# A helical minibinder against a DNA-binding protein

The starting design was a 90-residue minibinder that laid its second and third helices across the target, a DNA-binding protein.

Target sequence: MTKAELIAVIAERAELNKAQAKLALDVVLDSVTESLRNGDEVRLVGFGSFIPVSRPAGTARNPRTGETVKRPASRSARFKMGEGLKKALN

Starting design: SDFDFDIDPNSPEAAARVIAIAAMVADGEIELSEKELKKLMKLAKKILKNLIKKAEKNNGNLSEEEKNAIILLIMFIMVLYLQYKKKKKQ

Computed backbone of the complex, before any changes:
């Protein structure tokens, strides 16, 4: 499902026009992005949570050469299912 | 099983009340009839539309509470729609 397809679904089901549905979805995506950037969880009761993940800078050994390699800090996110979503899938 | 959804969608507490009920449905804590799901969806749609109209008026500027309500209402409208369609088509 693409963003444009999701906008169309929201417009139909929420009885909004396409511009309104796009605004609504953009509020969602921007809010989730900003929370994760700030290290804050996004908890969607009945569905699940977006959880920020940070890996600090560190070192690792290259198993082929034995050489120590430095890895930069990184950011990502993971999703944890809530009970409502788990029940809906199973 | 007769839930009374006497909620004014224009009141300041309407979003919080609808979200609380929808979360209980999504978590499986309560089960609503087809009639009750239709009422809850109608309320959710009206409240969401009011928030989106406010966002349109304010160039997308909303409080954190209003942004969170938009996220949760969109999510619940989508989830409740699937439950409603399933009951209607039995």
């Amino acid at each position: 499902m693409t963003k444009a397809e999701l906008i169309a679904v929201i417009a139909e089901r929420a009885e909004l026009n396409k511009a309104q549905a796009k605004l609504a979805l953009d509020v969602v995506l921007d809010s989730v992005t900003e929370s994760l950037r700030n290290g804050d969880e996004v908890r969607l009761v009945g569905f699940g949570s977006f959880i920020p993940v940070s890996r600090p800078a560190g070192t690792a050994r290259n198993p082929r050469t034995g050489e120590t390699v430095k890895r930069p800090a990184s950011r990502s996110a993971r999703f944890k299912m809530g009970e409502g979503l788990k029940k809906a899938l199973n | 099983s007769d839930f009374d959804f006497d909620i004014d969608p224009n009141s300041p507490e309407a979003a919080a009340r609808v979200i609380a009920i929808a979360a209980m449905v999504a978590d499986g804590e309560i089960e609503l009839s087809e009639k009750e799901l239709k009422k809850l969806m109608k309320l959710a749609k009206k409240i969401l539309k009011n928030l989106i109209k406010k966002a349109e008026k304010n160039n997308g500027n909303l409080s954190e509470e209003e942004k969170n309500a938009i996220i949760l209402l969109i999510m619940f409208i989508m989830v409740l729609y699937l439950q409603y369609k399933k009951k209607k088509k039995q």

On the binder's helix 2, Lys45, Lys49, Ile52 and Ala55 followed the target from Ala14 to Ala24. On helix 3, Lys67, Ile70, Ile71 and Ile74 covered target residues Ala24, Val27, Val28 and Ser31. Further along, the binder's Met75 reached target Leu44, Val45 and Phe47, while its Met78 and Tyr81 met target Arg13.

Nothing was measured in a lab: every structure and every effect described here was computed. Each step made one or more swaps in the binder and was compared with the working design, the best one up to that point.

## Around target Arg13 and Glu15

Step 1 changed Lys45 to Ser on helix 2, and computed binding went down. The lysine had rested against target Ala14 and formed a salt bridge with target Glu15. With serine, the binder could not be placed reliably. This early design may have depended on that charge pair, and the lysine stayed.

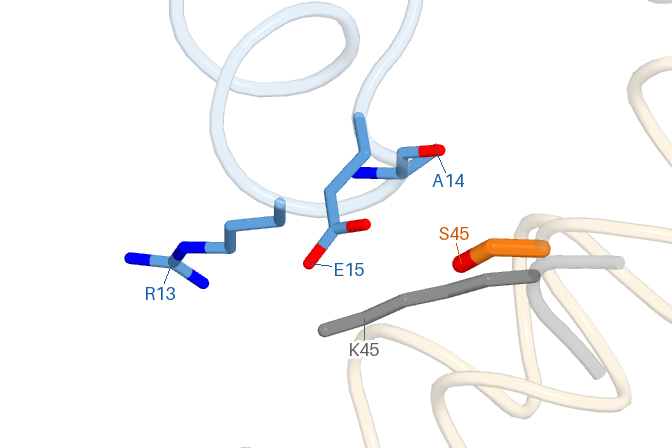
Lys45 to Ser beside target Arg13, Ala14 and Glu15, with the old side chain in gray, the new one in orange and target residues in blue. Only one of the repeated predictions is pictured each time, with dashes for its possible hydrogen bonds; the description keeps to bonds found in a majority of the models.

In step 2, Ile77 to Tyr on helix 3 was strongly disfavored by the calculation. Isoleucine had only grazed target Arg13 and Ala14, yet the tyrosine version had no dependable docking position. A light contact may still leave too little room for an aromatic ring.

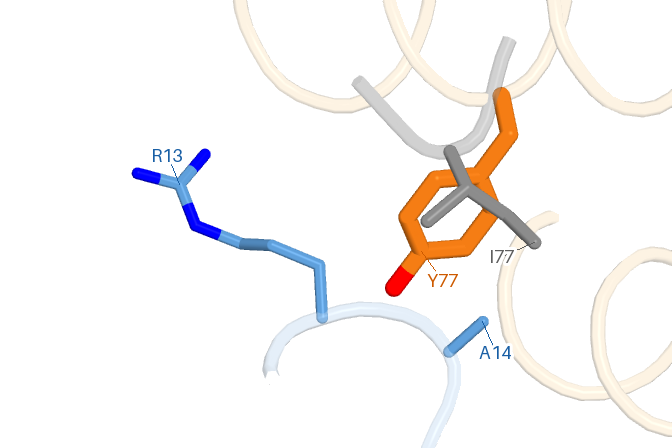
Ile77 to Tyr near target Arg13 and Ala14.

Step 3 took the neighboring Met78 to Leu, and predicted affinity rose. Methionine had lain against target Val9 and Arg13, whereas leucine lightly brushed target Val9 and Ile10. The contacts alone did not explain the gain, though leucine is less flexible and sits well in a helix. Leu78 entered the working design.

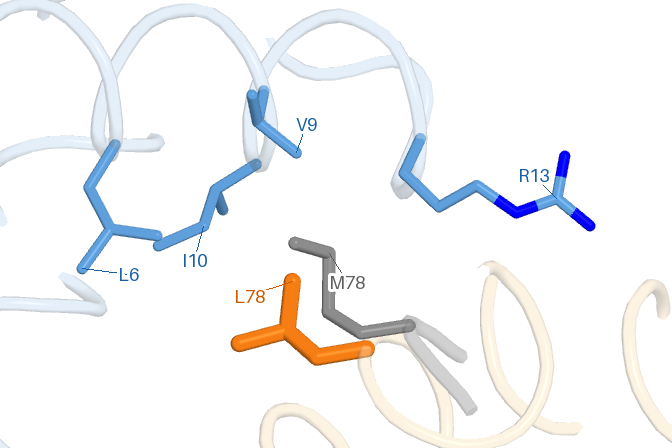
Met78 to Leu among target Leu6, Val9, Ile10 and Arg13.

## The face of helix 2

Ile52 to Arg, in step 4, made a much poorer predicted binder. Isoleucine had covered target Gln20 and Ala24, and with arginine the arrangement of the two proteins became uncertain. A long, charged chain probably fitted badly against so small and nonpolar a partner as alanine.

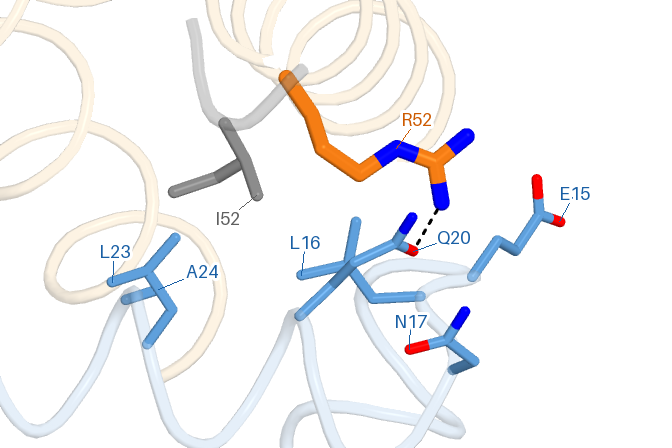
Ile52 to Arg with target Glu15, Leu16, Asn17, Gln20, Leu23 and Ala24.

Step 5 tried Ala55 to Leu, and computed binding stayed about level. Alanine had just reached target Leu23, while leucine settled against both Leu23 and Val27 of the target. Meanwhile, binder residues Ala23, Glu56 and Leu72 lost their respective contacts with target Val45, Gln20 and Leu44. The local gain may have been offset by those losses, and alanine was retained.

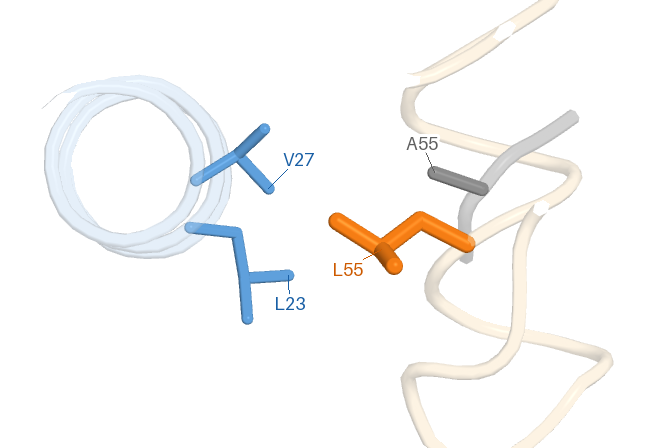
Ala55 to Leu facing target Leu23 and Val27.

Step 6 paired Lys49 to Leu with Ile52 to Val, and the calculation favored the pair. Leucine kept the lysine's contact with target Leu16, now matching one hydrophobic side chain with another. The shorter valine held on to target Gln20 but let go of Ala24, which the binder's Ile70 picked up. Binder Glu56 lost touch with target Gln20. The helices may have seated more comfortably, but neither swap could be credited alone. Both were carried forward.

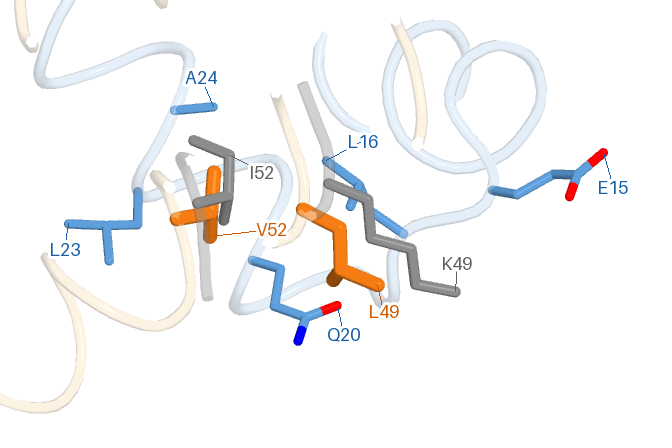
Lys49 to Leu and Ile52 to Val with target Glu15, Leu16, Gln20, Leu23 and Ala24.

## Across helices 2 and 3

Step 7 combined Glu56 to Met on helix 2 with Ile70 to Glu on helix 3, and predicted affinity fell sharply. Glu56 had leaned on target Leu23, and Ile70 on target Ala24 and Val27. No trustworthy complex emerged afterward. Putting a carboxylate against two nonpolar side chains was a plausible cause, although the methionine could also have contributed.

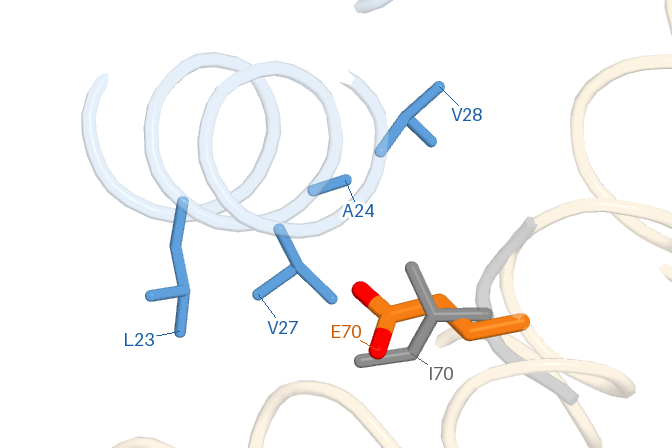
Ile70 to Glu near target Leu23, Ala24, Val27 and Val28.

In step 8, Glu56 to His, Lys67 to Ile and Gln83 to Met together sent computed binding far down. The original residues had touched target Leu23, Val27 and Ala88, respectively, and the variant's position on the target was unresolved. Long polar side chains can offer their carbon stems for packing while keeping their tips in water. The replacements may have upset that balance, but their effects could not be separated.

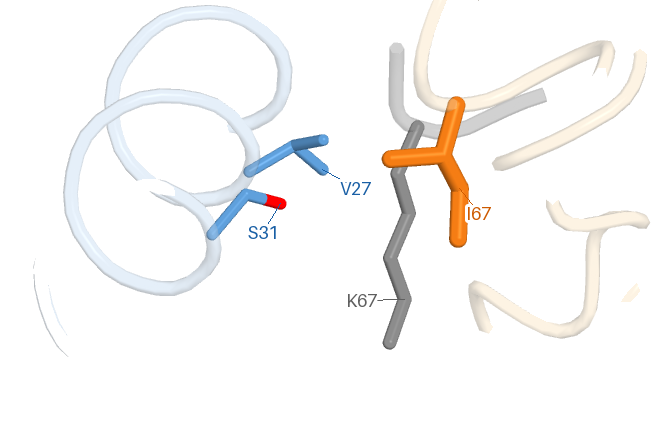
Lys67 to Ile beside target Val27 and Ser31.

Step 9 changed Leu78 to Asp, which the calculation heavily disfavored. In the working design, leucine had nestled against target Ile10 and Arg13. Aspartate formed a salt bridge with that arginine but gave up Ile10, and the binder's Ile77 came away from target Ala14. The new charge pair apparently could not repay the lost hydrophobic packing.

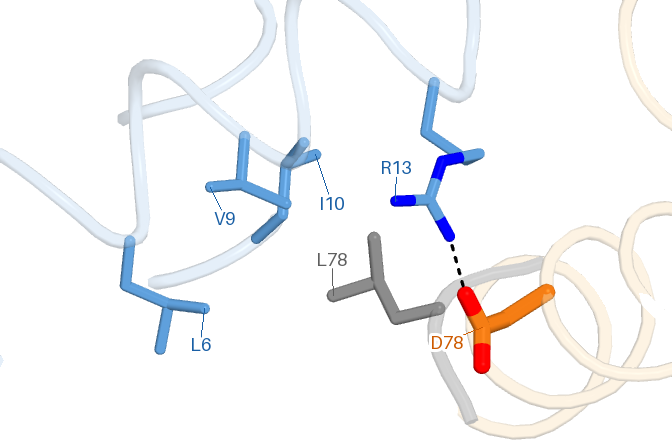
Leu78 to Asp among target Leu6, Val9, Ile10 and Arg13.

Leu48 to Thr on helix 2 and Gln83 to Thr on helix 3, in step 10, gave a far poorer predicted binder. Leu48 had skimmed target Ala14 and Leu16, and Gln83 had met target Ala88. Neither threonine kept a consistent hold on the target, perhaps because both were too short. A new hydrogen bond from binder Lys86 to the backbone of target Asn90 did not make up the difference.

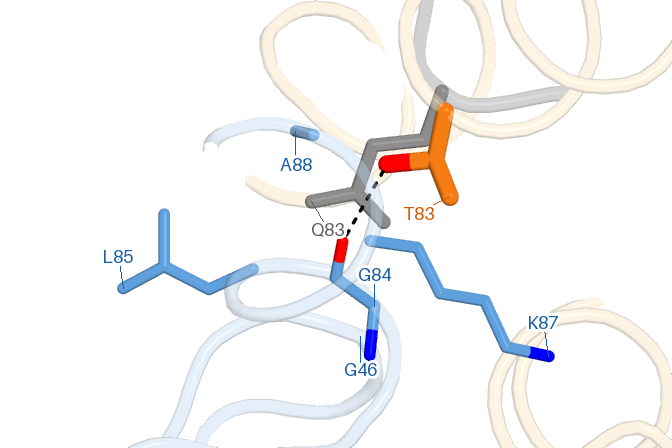
Gln83 to Thr with target Gly46, Gly84, Leu85, Lys87 and Ala88.

Step 11 made one swap, Leu48 to Gln, and predicted affinity dropped steeply. Leucine's contacts with target Ala14 and Leu16 had been faint, but with glutamine the binder had no well-defined placement. Leucine may have suited this nonpolar spot in both shape and chemistry, or it may have helped hold the binder's own helices together.

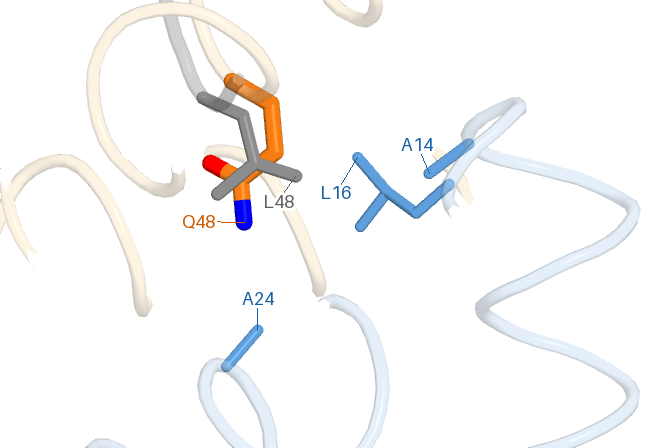
Leu48 to Gln near target Ala14, Leu16 and Ala24.

Step 12 brought together Leu48 to Phe, Ile71 to Ser and Gln83 to Arg, and computed binding went down a long way. Phenylalanine made fuller contact than leucine had, covering target Ala14, Leu16 and Ala24. Serine, however, only grazed target Val28 and Leu44, where isoleucine had sat firmly on Val28. Arginine traded target Ala88 for glancing contacts with Gly84 and Lys87.

Elsewhere, binder Ala26 reached target Gly46 and binder Glu56 hydrogen-bonded to target Gln20, while binder Lys45 and Ile77 both left target Ala14. The ring may have crowded its neighbors, or the serine may have left a gap; this step could not tell them apart.

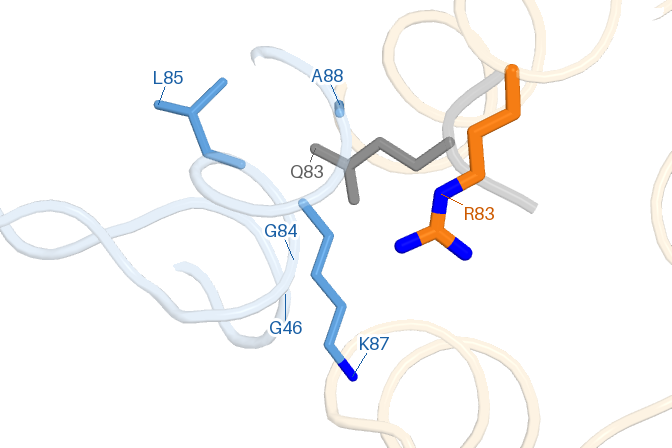
Gln83 to Arg with target Gly46, Gly84, Leu85, Lys87 and Ala88.

## The middle of helix 3

In step 13, Ile74 to Tyr was strongly disfavored by the calculation. Isoleucine had sat against target Ala24, near the center of the interface. The tyrosine variant could not be docked with any certainty, suggesting that the space was too tight for a ring.

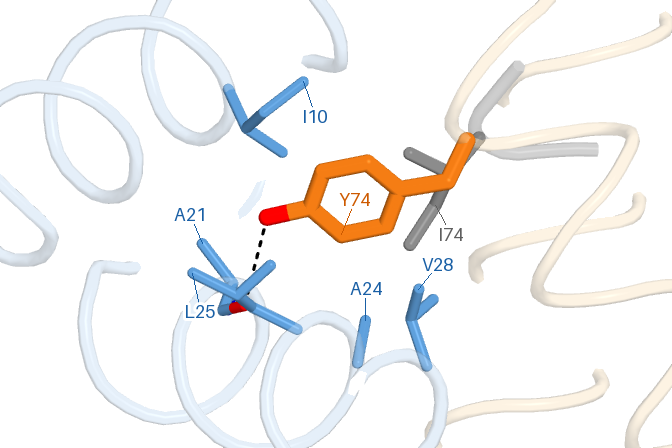
Ile74 to Tyr among target Ile10, Ala21, Ala24, Leu25 and Val28.

Step 14 trimmed Val79 to Ala, and predicted affinity fell substantially. Valine had touched target Phe47, whereas alanine made no lasting contact with the target. The two lost methyl groups probably supplied the reach needed to meet that ring.

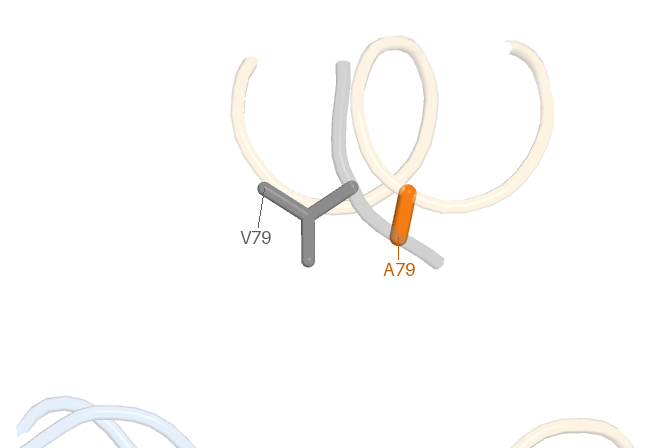
Val79 to Ala, with the old binder laid onto the new pose and no target residue close enough to be drawn.

With Ile71 to Lys in step 15, the design became a poorer predicted binder. Lysine kept the isoleucine's contact with target Val28 and added target Ser31 and Leu44. Touching more residues did not help, presumably because it brought a charge into mostly nonpolar surroundings.

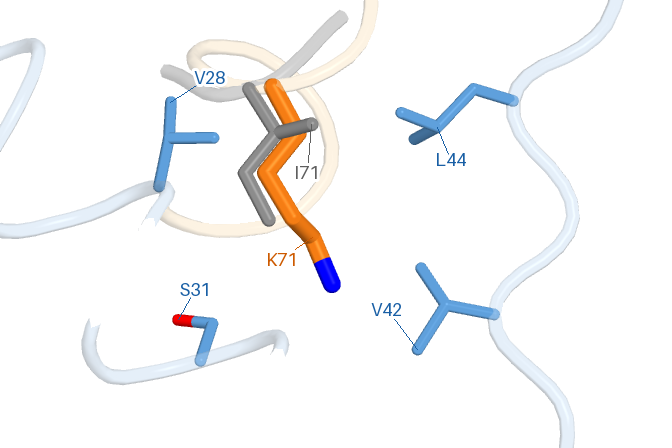
Ile71 to Lys with target Val28, Ser31, Val42 and Leu44.

Step 16 joined Ile74 to Gln with Leu78 to Pro, and computed binding plunged. The old side chains had covered target Ala24, Ile10 and Arg13, and no reliable binding geometry survived their replacement. Proline tends to break helices, and glutamine put a polar group into a nonpolar patch, so either could have been responsible.

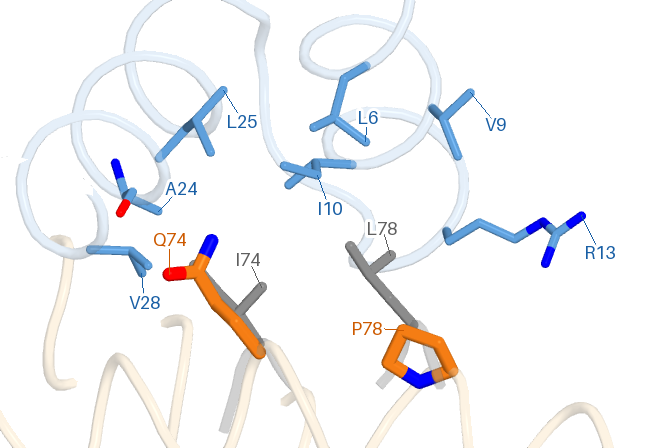
Ile74 to Gln and Leu78 to Pro with target Leu6, Val9, Ile10, Arg13, Ala24, Leu25 and Val28.

Step 17 changed Met75 to Leu, and predicted affinity rose. In the working design, methionine had contacted target Leu44 and Phe47. Leucine kept both and added target Val45, while the binder's Leu48 settled onto target Leu16. The branched side chain seemed to fit this hydrophobic strand surface more snugly, and it was kept.

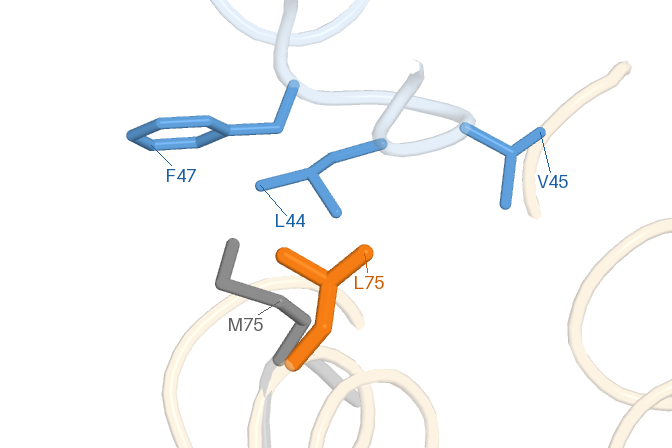
Met75 to Leu against target Leu44, Val45 and Phe47.

Step 18 combined Glu56 to Gln, Ile74 to Val and Phe76 to Tyr, making a better predicted binder. Phe76 had made no regular contact with the target, but tyrosine lay against target Val45 and hydrogen-bonded to its backbone. Valine met target Ile10 in place of Ala24. Gln56 lightly touched target Gln20 and Leu23, where glutamate had rested on Leu23.

Binder Asp27 also gained target Val45 and Gly46, and binder Ile71 gained target Ser31, while binder Leu78 lost target Ile10. The hydrogen bond was an appealing explanation, since tyrosine differs from phenylalanine only by a hydroxyl, but no variant isolated it. All three swaps joined the working design.

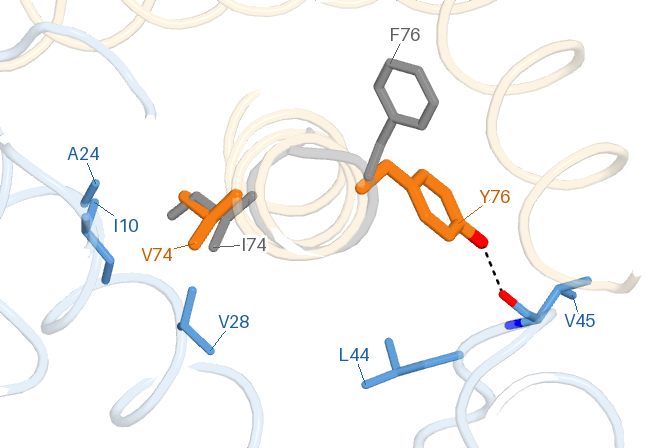
Ile74 to Val and Phe76 to Tyr with target Ile10, Ala24, Val28, Leu44 and Val45.

## A binder loop and the rim at target Ala14

Step 19 paired Ile30 to Val, in a loop, with Lys45 to Ser, and computed binding was essentially unchanged. Position 30 did not engage the target in either form. Serine gave up the salt bridge to target Glu15 but stayed against target Ala14 and hydrogen-bonded to its backbone, and binder Leu78 regained target Ile10. In contrast to step 1, losing the lysine was tolerated, perhaps because the rest of the interface had improved, though the loop swap might have played a part. Neither swap was adopted.

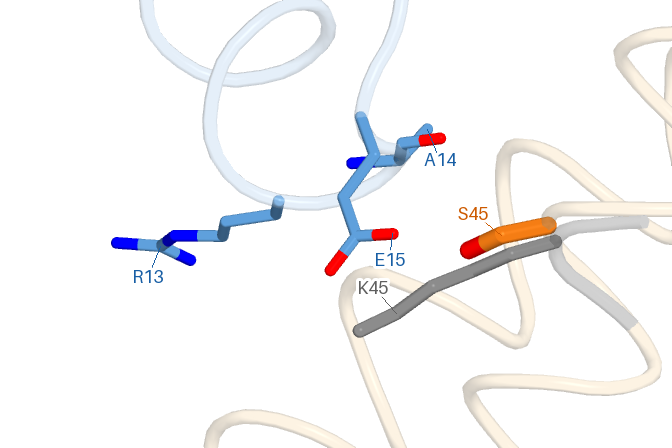
Lys45 to Ser beside target Arg13, Ala14 and Glu15.

## The whole interface

The best design overall came from step 18. It carried Lys49 to Leu, Ile52 to Val, Glu56 to Gln, Ile74 to Val, Met75 to Leu, Phe76 to Tyr and Met78 to Leu. It was a far better predicted binder than the start, and its interface was modelled with confidence.

Final design: SDFDFDIDPNSPEAAARVIAIAAMVADGEIELSEKELKKLMKLAKKILLNLVKKAQKNNGNLSEEEKNAIILLVLYILVLYLQYKKKKKQ

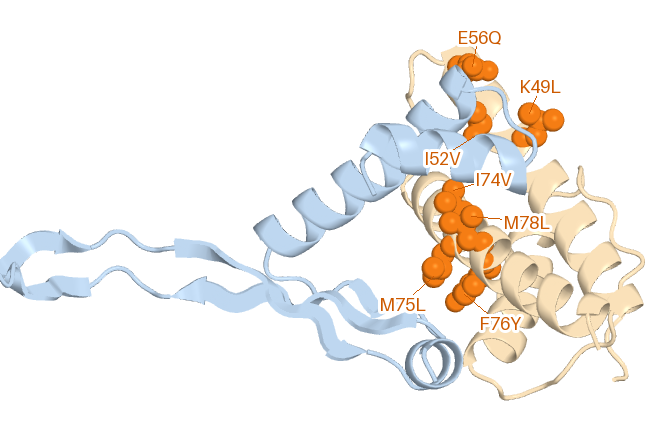
The whole final complex, with the target in pale blue, the binder in pale orange and side chains that differ from the start as orange spheres.

The predictions favored a helix 3 lined with medium-sized aliphatic side chains. Binder Ile70 and Ile71 covered target Ala24, Val27 and Val28, Val74 met target Ile10, and Leu75 lay on target Leu44 and Phe47. Ile77 and Leu78 sat by target Ala14 and Arg13, and position 79 did better with valine than alanine.

On helix 2, they favored leucines at 48 and 49 against target Leu16, with a compact valine at 52. Polar groups were accommodated at the edges, where binder Tyr76 bonded to the backbone of target Val45 and binder Lys45 paired with target Glu15, although that salt bridge appeared dispensable in the later design.

The calculation disfavored tyrosine at binder positions 74 and 77, glutamine at 48, and the charged residues tried at 52, 71 and 78, even when they added a contact or a salt bridge. Above all, it favored close-fitting hydrophobic side chains, with bulk and charge kept out of the center.